# Mutating a nanobody against bacterial KhpA

KhpA is a bacterial RNA-binding protein. The binder was a 126-residue nanobody, and both chains are numbered sequentially, without an antibody numbering scheme.

Target sequence: MQDILSYVIKNIVTTPADVKIEEVIDETGTTTYLVTVNPSDVGRIIGKEGKVIKAIRTIMRVIAIQKGVHVRVSVVSESEDNQNSTPVEEQVAVETEDSLNVEV

Starting nanobody: QVQLVESGGGLVQAGDSLRLSCAASGRIASTGYWGWFRQALGKEREFVAVILKVSGVPYYTDSVKGRFTISRDNAKNTVYLQMNSLKPEDTAVYYCARNDSPSNTIRLTESGFDYWGQGTQVTVSS

The two are predicted to dock like this:
């Protein structure tokens, strides 16, 4: 599932090298794919009226049903200041926030 | 081999705040992620918080959301847990944990972490 999501995202964005996907597996086994892209590409992933991210989630839901798993897809967006110059070591006051969280 | 040492535990009253610290010594990878777990007397160790390595997004167990804040200082190889509005139910031994794998998979269970501290006691009296 991660490979499919990565492939789709990398083919939508203008900066594929900045695409990072983190897989978070909670205590119940529910998997959240957290998608980080270049800030300039966030609008491409969401699309007009959220149509692109909704389509991505629909595809992922079909695959998840076939595999008998529960998944979520979330997009990380930078809200402000140090958008593309993320400190490699400092986090707590990290500017990066998940501004869109939709369950699949 | 990595050693994790927690500090900042103690006895406090309900409503008080504490800040836990955990420092890593030895060779650690820059690609790892940090977590906090706790174990109350007679219970299994449970997940409290994690901070993701790439995004820096924190995840919390439901019972501590809005009260606890995880943070890190990568230059000092240190993770923190700010605990506000403490309740007697927060009484436990708190463990920091770390995974140094380059994998992008983060598991919010004990199996998701390779290195563990010895724990620090937090006791919240009513």
């Amino acid at each position: 599932m991660q490979d499919i999501l990565s492939y789709v995202i990398k083919n939508i964005v203008t900066t594929p090298a900045d695409v990072k996907i983190e897989e978070v597996i909670d205590e119940t086994g529910t998997t959240t794919y957290l998608v980080t892209v270049n800030p300039s590409d966030v609008g491409r992933i969401i699309g007009k009226e959220g149509k692109v991210i909704k389509a991505i989630r629909t595809i992922m839901r079909v695959i998840a049903i076939q595999k008998g798993v529960h998944v979520r897809v979330s997009v990380v967006s930078e809200s402000e200041d140090n958008q593309n110059s993320t400190p490699v070591e400092e986090q707590v006051a990290v500017e990066t926030e998940d501004s869109l969280n939709v369950e699949v | 081999q990595v050693q994790l040492v927690e500090s900042g535990g103690g006895l406090v009253q309900a409503g008080d705040s504490l800040r836990l610290s955990c420092a890593a010594s030895g060779r650690i990878a820059s690609t790892g992620y940090w977590g906090w777990f706790r174990q109350a007397l007679g219970k299994e160790r449970e997940f409290v918080a994690v901070i993701l390595k790439v995004s820096g997004v924190p995840y919390y167990t439901d019972s501590v959301k809005g009260r606890f804040t995880i943070s890190r200082d990568n230059a000092k190889n240190t993770v923190y847990l700010q605990m506000n509005s403490l309740k007697p139910e927060d009484t436990a031994v708190y463990y920091c944990a770390r995974n140094d794998s380059p994998s992008n998979t983060i598991r919010l269970t004990e199996s998701g972490f390779d290195y563990w501290g010895q724990g620090t006691q937090v006791t919240v009296s009513s």

The site centred on KhpA's K20–D26 strand, which mixes charged and hydrophobic side chains, with L34 and V76 nearby. The nanobody's CDR3 paired with this strand through backbone hydrogen bonds, while CDR2 lay against its side chains.

All structures and effects on binding described here were computed, not measured. Each design was made from, and compared with, the best sequence so far, called the parent sequence. Mutated residues always belong to the nanobody, and their contact partners to KhpA.

## I106->V/L108->P

In CDR3, I106 made backbone hydrogen bonds with E23 and I25, and L108 with I25. Both rested on V24, and L108 also on D26. The prediction was that this design may well bind far less tightly than the parent sequence. No reliable pose emerged. Proline lacks a backbone NH and could have disrupted the pairing, though its effect was not isolated.

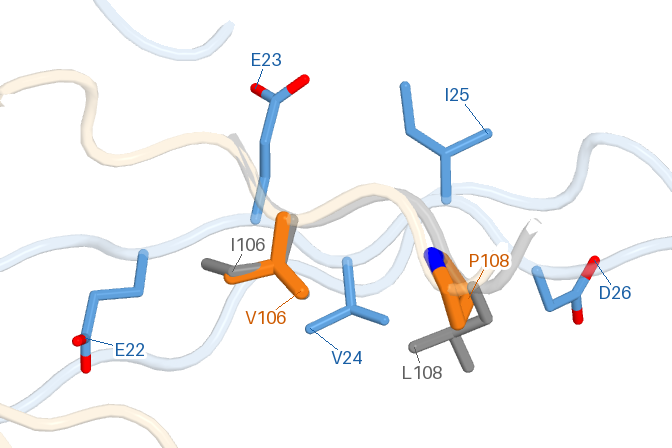
I106->V/L108->P beside KhpA E22–D26, with old side chains gray, new ones orange and target residues blue. Dashes in these pictures mark polar contacts in a single prediction; some don't hold up in repeat predictions, and the text doesn't count them.

## L52->Y/T105->G

L52 in CDR2 lay against E22 and V24, while T105 in CDR3 hydrogen-bonded to E23 and touched I25. Predicted binding deteriorated sharply, and the nanobody could not be placed confidently. Tyrosine may have crowded the interface, or glycine loosened the loop.

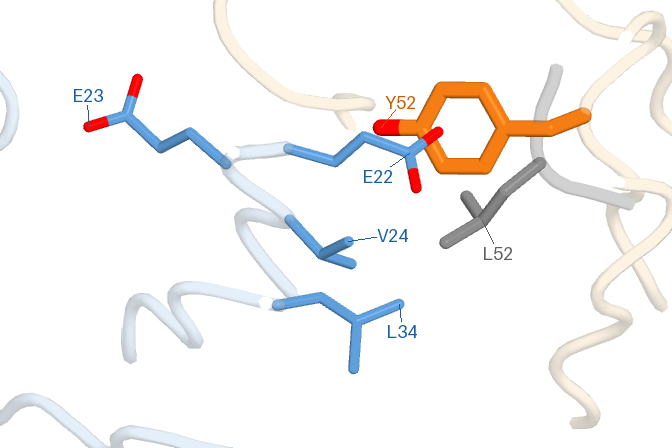
L52->Y overlaid on the parent pose, near E22, E23, V24 and L34.

## K53->Y/I106->V

K53 in CDR2 only grazed E22, whereas I106 paired with the strand and covered V24. With these mutations, modelled binding came out weaker. The pose shifted and Y53 found no stable partner, but V106 kept isoleucine's contacts, leaving the loss largely unexplained.

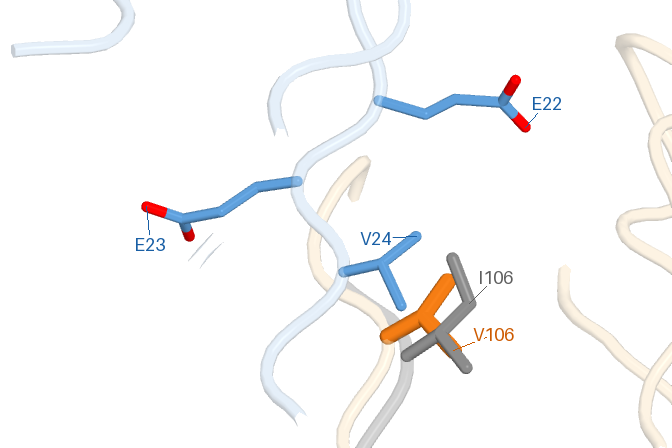
I106->V near E22, E23 and V24.

## G56->I/I106->F

G56 in CDR2 had no lasting target contact, and I106 sat over V24. This design's computed binding was judged worse. In a shifted pose, I56 brushed D81, while F106 kept the backbone bonds and touched E22 and V24. The ring may have needed more room than the original pose allowed.

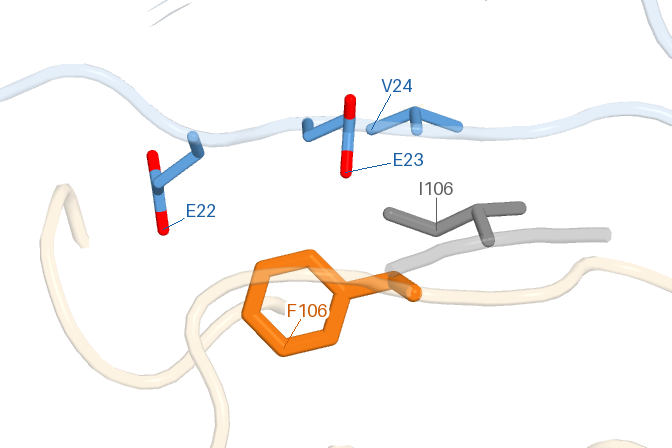
I106->F from the double mutant, near E22, E23 and V24.

## V54->D

V54 in CDR2 nestled against K20 and E22, its backbone hydrogen-bonding to E22. With aspartate here, the nanobody was expected to bind far worse. No dependable pose was found, plausibly because a carboxylate beside E22 brings repulsion in place of hydrophobic packing.

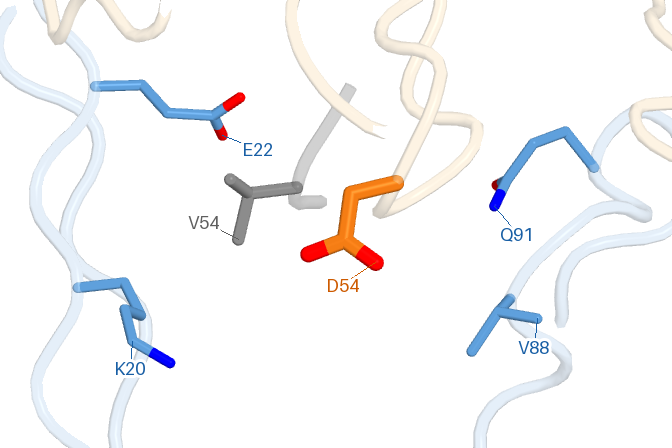
V54->D overlaid on the parent pose, near K20 and E22.

## I106->F

This time I106, with its strand pairing and V24 contact, was replaced alone. Predicted affinity decreased. F106 retained the backbone bonds but leaned on E22 instead of V24, and the shifted pose brought nanobody Y59 against L34. Phenylalanine was thus unfavorable even without G56->I, perhaps because of its bulk.

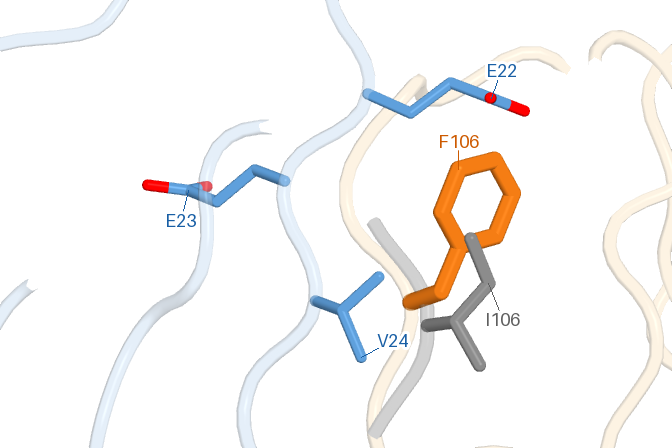
The single mutation I106->F, near E22, E23 and V24.

## S55->F

S55 in CDR2 hydrogen-bonded to E22 through both backbone and side chain. The model suggested that this design may well bind much less tightly. The pose moved, and F55 settled against K20 without those bonds. Serine's small size and hydroxyl probably suited the glutamate better.

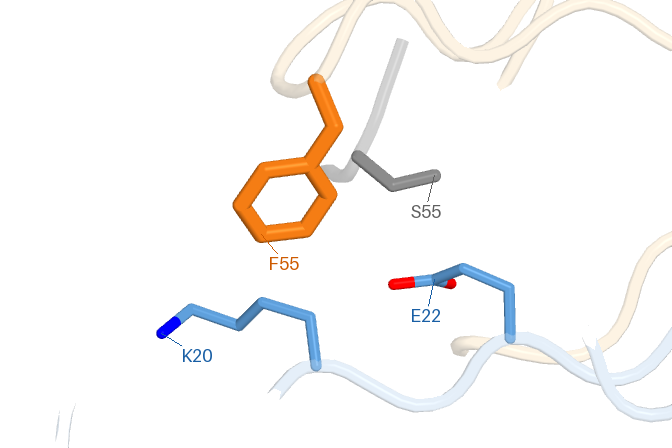
S55->F near K20 and E22, with the parent overlaid on the new pose.

## L108->Y

L108 covered V24 and D26 and shared backbone bonding with I25. Relative to the parent sequence, computed binding fell steeply. There was no trustworthy pose, suggesting that this end of the pairing accommodates leucine more readily than a large, polar-tipped ring.

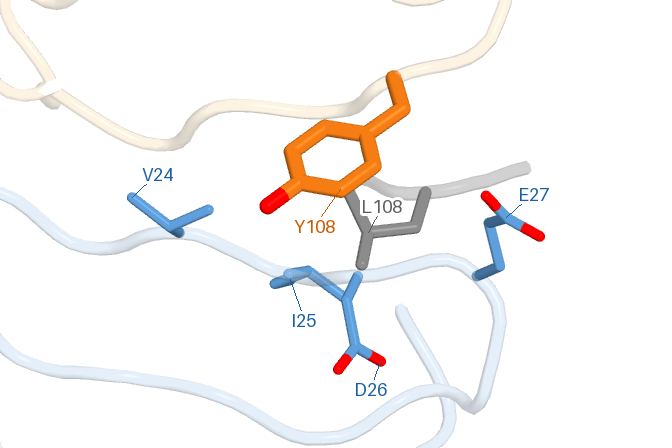
L108->Y near V24, I25, D26 and E27.

## V54->I/N104->K

V54 contacted K20 and E22, and N104 in CDR3 hydrogen-bonded to the backbones of I21 and E23. Predicted binding came out far weaker, with no convincing pose. Isoleucine may have been too large, or lysine unwelcome near KhpA's K20.

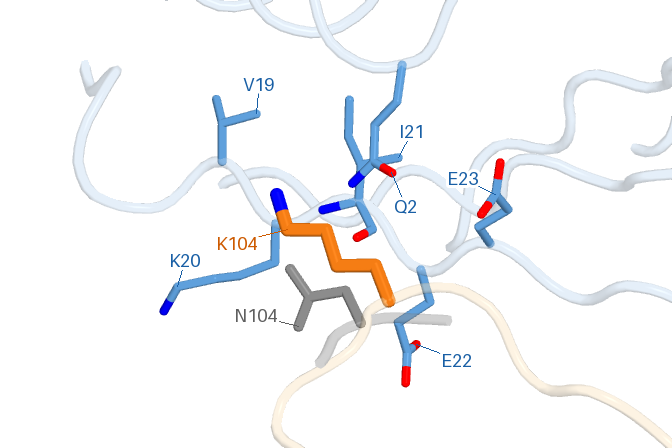
N104->K overlaid on the parent pose, near Q2 and K20–E23.

## A29->S/I106->L

A29 in CDR1 had no persistent contact, while I106 paired with E23 and I25 and touched V24. Modelled binding was judged better, and this design became the parent sequence.

S29 stayed clear of the target, and L106 kept the backbone bonds but left V24. As the pose shifted, nanobody Y33 gained a hydrogen bond to E22, L52 reached L34 and S55 reached V76, although T105 lost I25. This reseating may explain the gain, which neither mutation could claim alone.

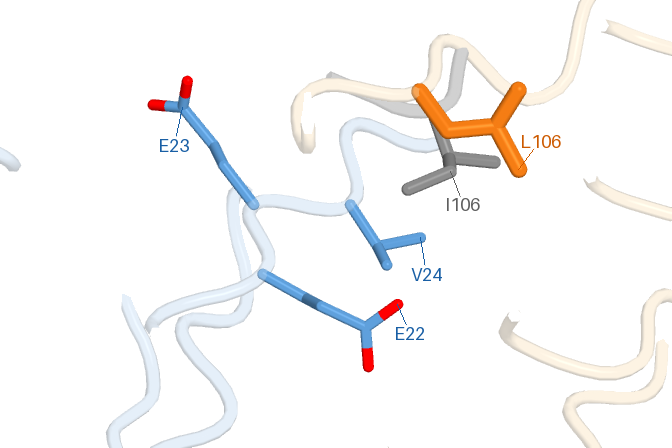
I106->L near E22, E23 and V24.

## L52->F/T109->K

L52 now lay against E22, V24 and L34, and T109 in CDR3 touched E27. With both replaced, the nanobody was expected to bind much worse. No credible pose resulted. As in the earlier design containing tyrosine, a ring at 52 may have fitted poorly, but both designs carried another mutation.

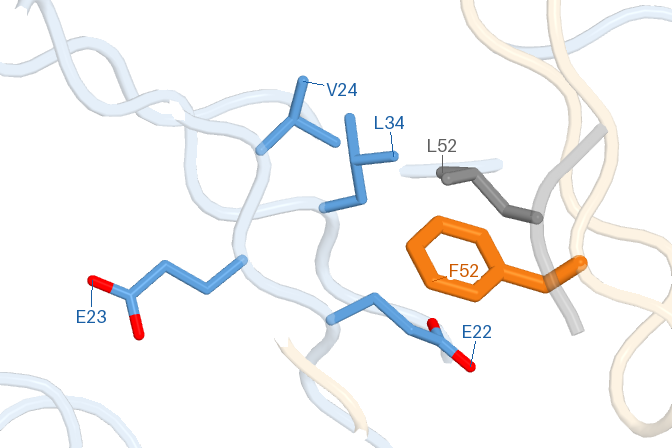
L52->F near E22, E23, V24 and L34.

## N104->E/T105->Y

N104 touched E22 and paired with the E23 backbone, while T105 contacted and hydrogen-bonded to E23. Predicted affinity dropped greatly. E104 kept only the backbone bonding, and Y105 rested on E23 without a hydrogen bond. That lost bond, or added negative charge beside an acidic strand, could have been responsible.

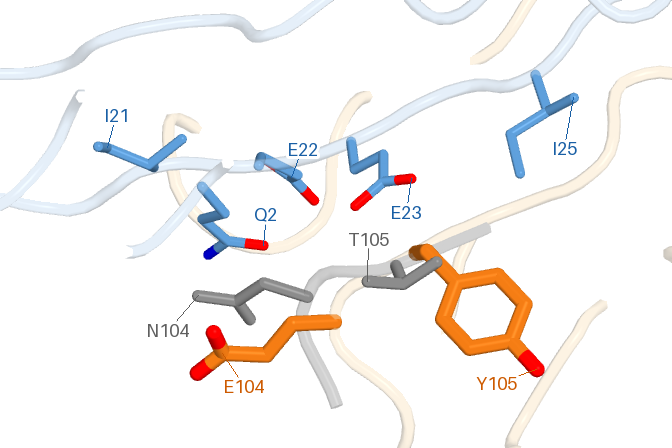
N104->E/T105->Y near Q2, I21, E22, E23 and I25.

## Y59->L

Y59 in CDR2 rested on V24. By prediction, the leucine design may well bind more tightly, and it became the parent sequence. L59 touched the same valine, so the contacts did not explain the gain. A smaller aliphatic side chain perhaps fitted it more comfortably.

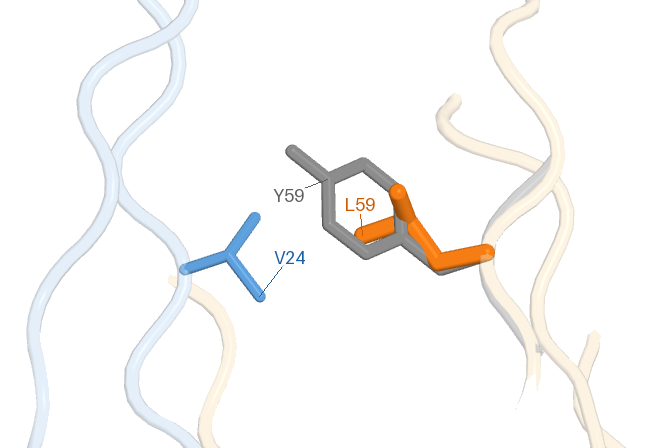
Y59->L beside V24, with the parent overlaid on the new pose.

## Y33->D/N104->L

Y33 in CDR1 hydrogen-bonded to E22, and N104 touched E22 while pairing with E23. Computed binding improved, and both mutations were carried forward.

In the shifted pose, L104 kept the pairing and spread across K20, I21 and E22, whereas D33 placed a like charge near E22. Leucine's broader packing may have outweighed that repulsion, but the mutations were never separated.

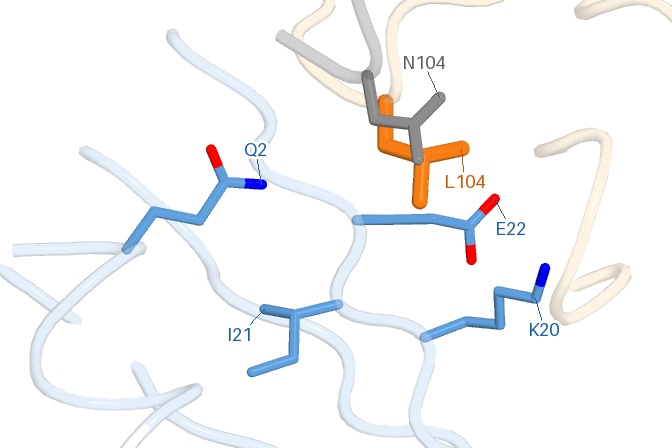
N104->L near Q2, K20, I21 and E22.

## S55->Y

S55 still hydrogen-bonded to E22 and also touched V76. With tyrosine, modelled binding came out much weaker. The pose shifted as Y55 met T36 and E78, hydrogen-bonding to the latter. Its bonds to E22 vanished, as did nanobody K53's backbone bond to E22 and L52's contact with L34. As with phenylalanine, a large ring seemed to dislodge CDR2.

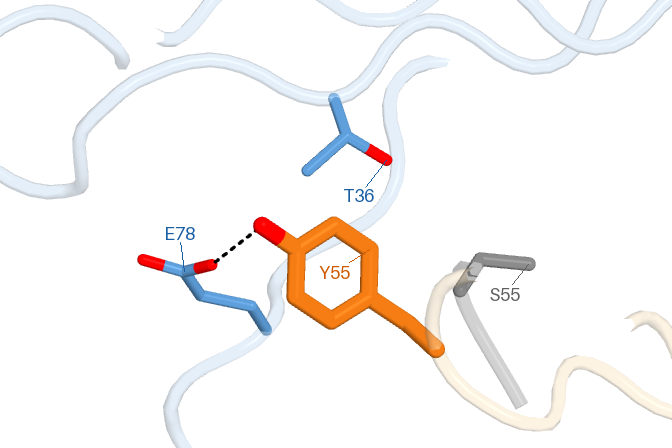
S55->Y near T36 and E78, with the parent overlaid on the new pose.

## S55->R/L108->R

S55 engaged E22 and V76, and L108 lay along V24, I25 and D26. This design's predicted binding was judged far worse, and its placement was uncertain. Arginine might seem suited to an acidic site, but shape probably mattered more than charge at these positions.

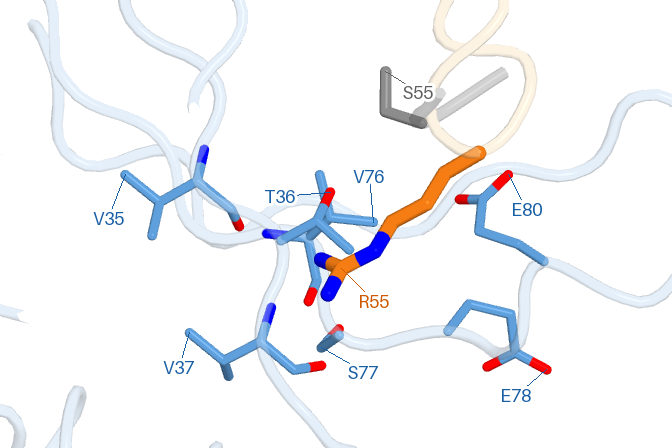
S55->R overlaid on the parent pose, near T36, V76, E78 and E80.

## I51->V/L106->N

I51 in CDR2 made no regular target contact, and L106 paired with E23 and I25. With these mutations, the nanobody was expected to bind far worse. No reliable pose appeared. Polar asparagine may have destabilized the paired loop, or valine altered the support beneath CDR2.

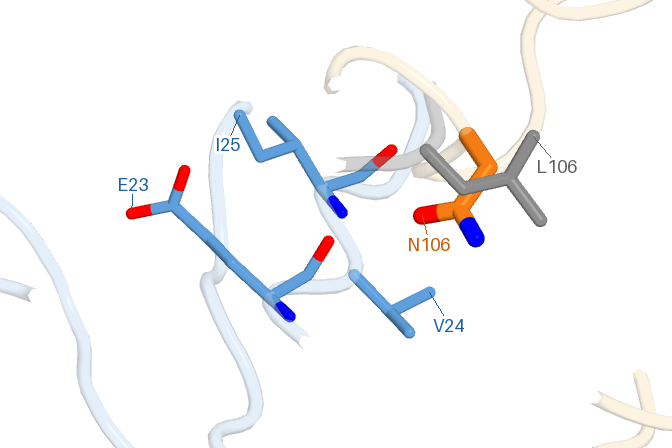
L106->N overlaid on the parent pose, near E23, V24 and I25.

## I51->Y/L104->I

I51 lay outside the interface, while L104 covered K20, I21 and E22 and paired with E23. Predicted affinity decreased sharply. Y51 made no lasting contact, and I104 kept the pairing but traded leucine's packing for Q2. In the shifted pose, nanobody T105 regained I25 and K53 lost its backbone bond to E22. Either isoleucine's different branching or tyrosine's bulk could have caused this.

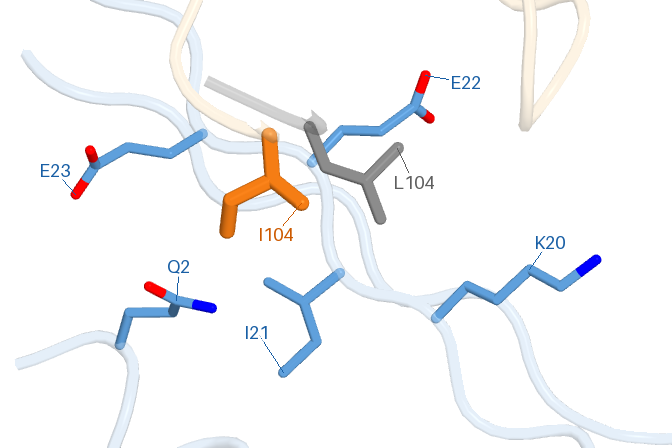
L104->I near Q2 and K20–E23.

## The best design

The best design combined A29->S/Y33->D/Y59->L/N104->L/I106->L. It had a confidently modelled interface and was predicted to bind far better than the starting nanobody.

Final sequence: QVQLVESGGGLVQAGDSLRLSCAASGRISSTGDWGWFRQALGKEREFVAVILKVSGVPLYTDSVKGRFTISRDNAKNTVYLQMNSLKPEDTAVYYCARNDSPSLTLRLTESGFDYWGQGTQVTVSS

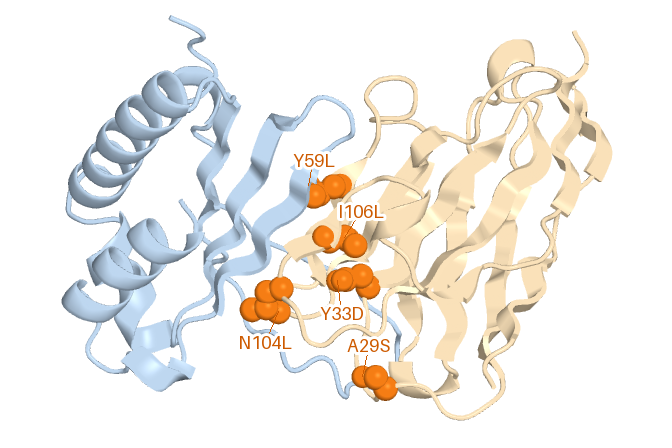
The final complex, with KhpA pale blue, the nanobody pale orange and side chains that differ from the start as orange spheres.

## What KhpA wants from a binder

The predictions favored a CDR3 whose positions 104, 106 and 108 paired with the backbone of KhpA E23 and I25. Leucine occupied all three in the best design, although it entered 104 and 106 only alongside other mutations. T105 added a hydrogen bond to E23, and R107 rested on I25.

In CDR2, they favored a small hydrogen-bonding serine at 55, holding E22 together with the backbones of K53 and V54. Around it, aliphatic L52, V54, V57 and L59 covered a surface including KhpA V24, L34 and V76.

Single mutations argued against aromatic rings at 55, 106 and 108, and against aspartate at 54. Paired mutations cast weaker suspicion on rings at 52, proline at 108 and changes at 51. Despite the site's acidity, no design that added positive charge improved predicted binding.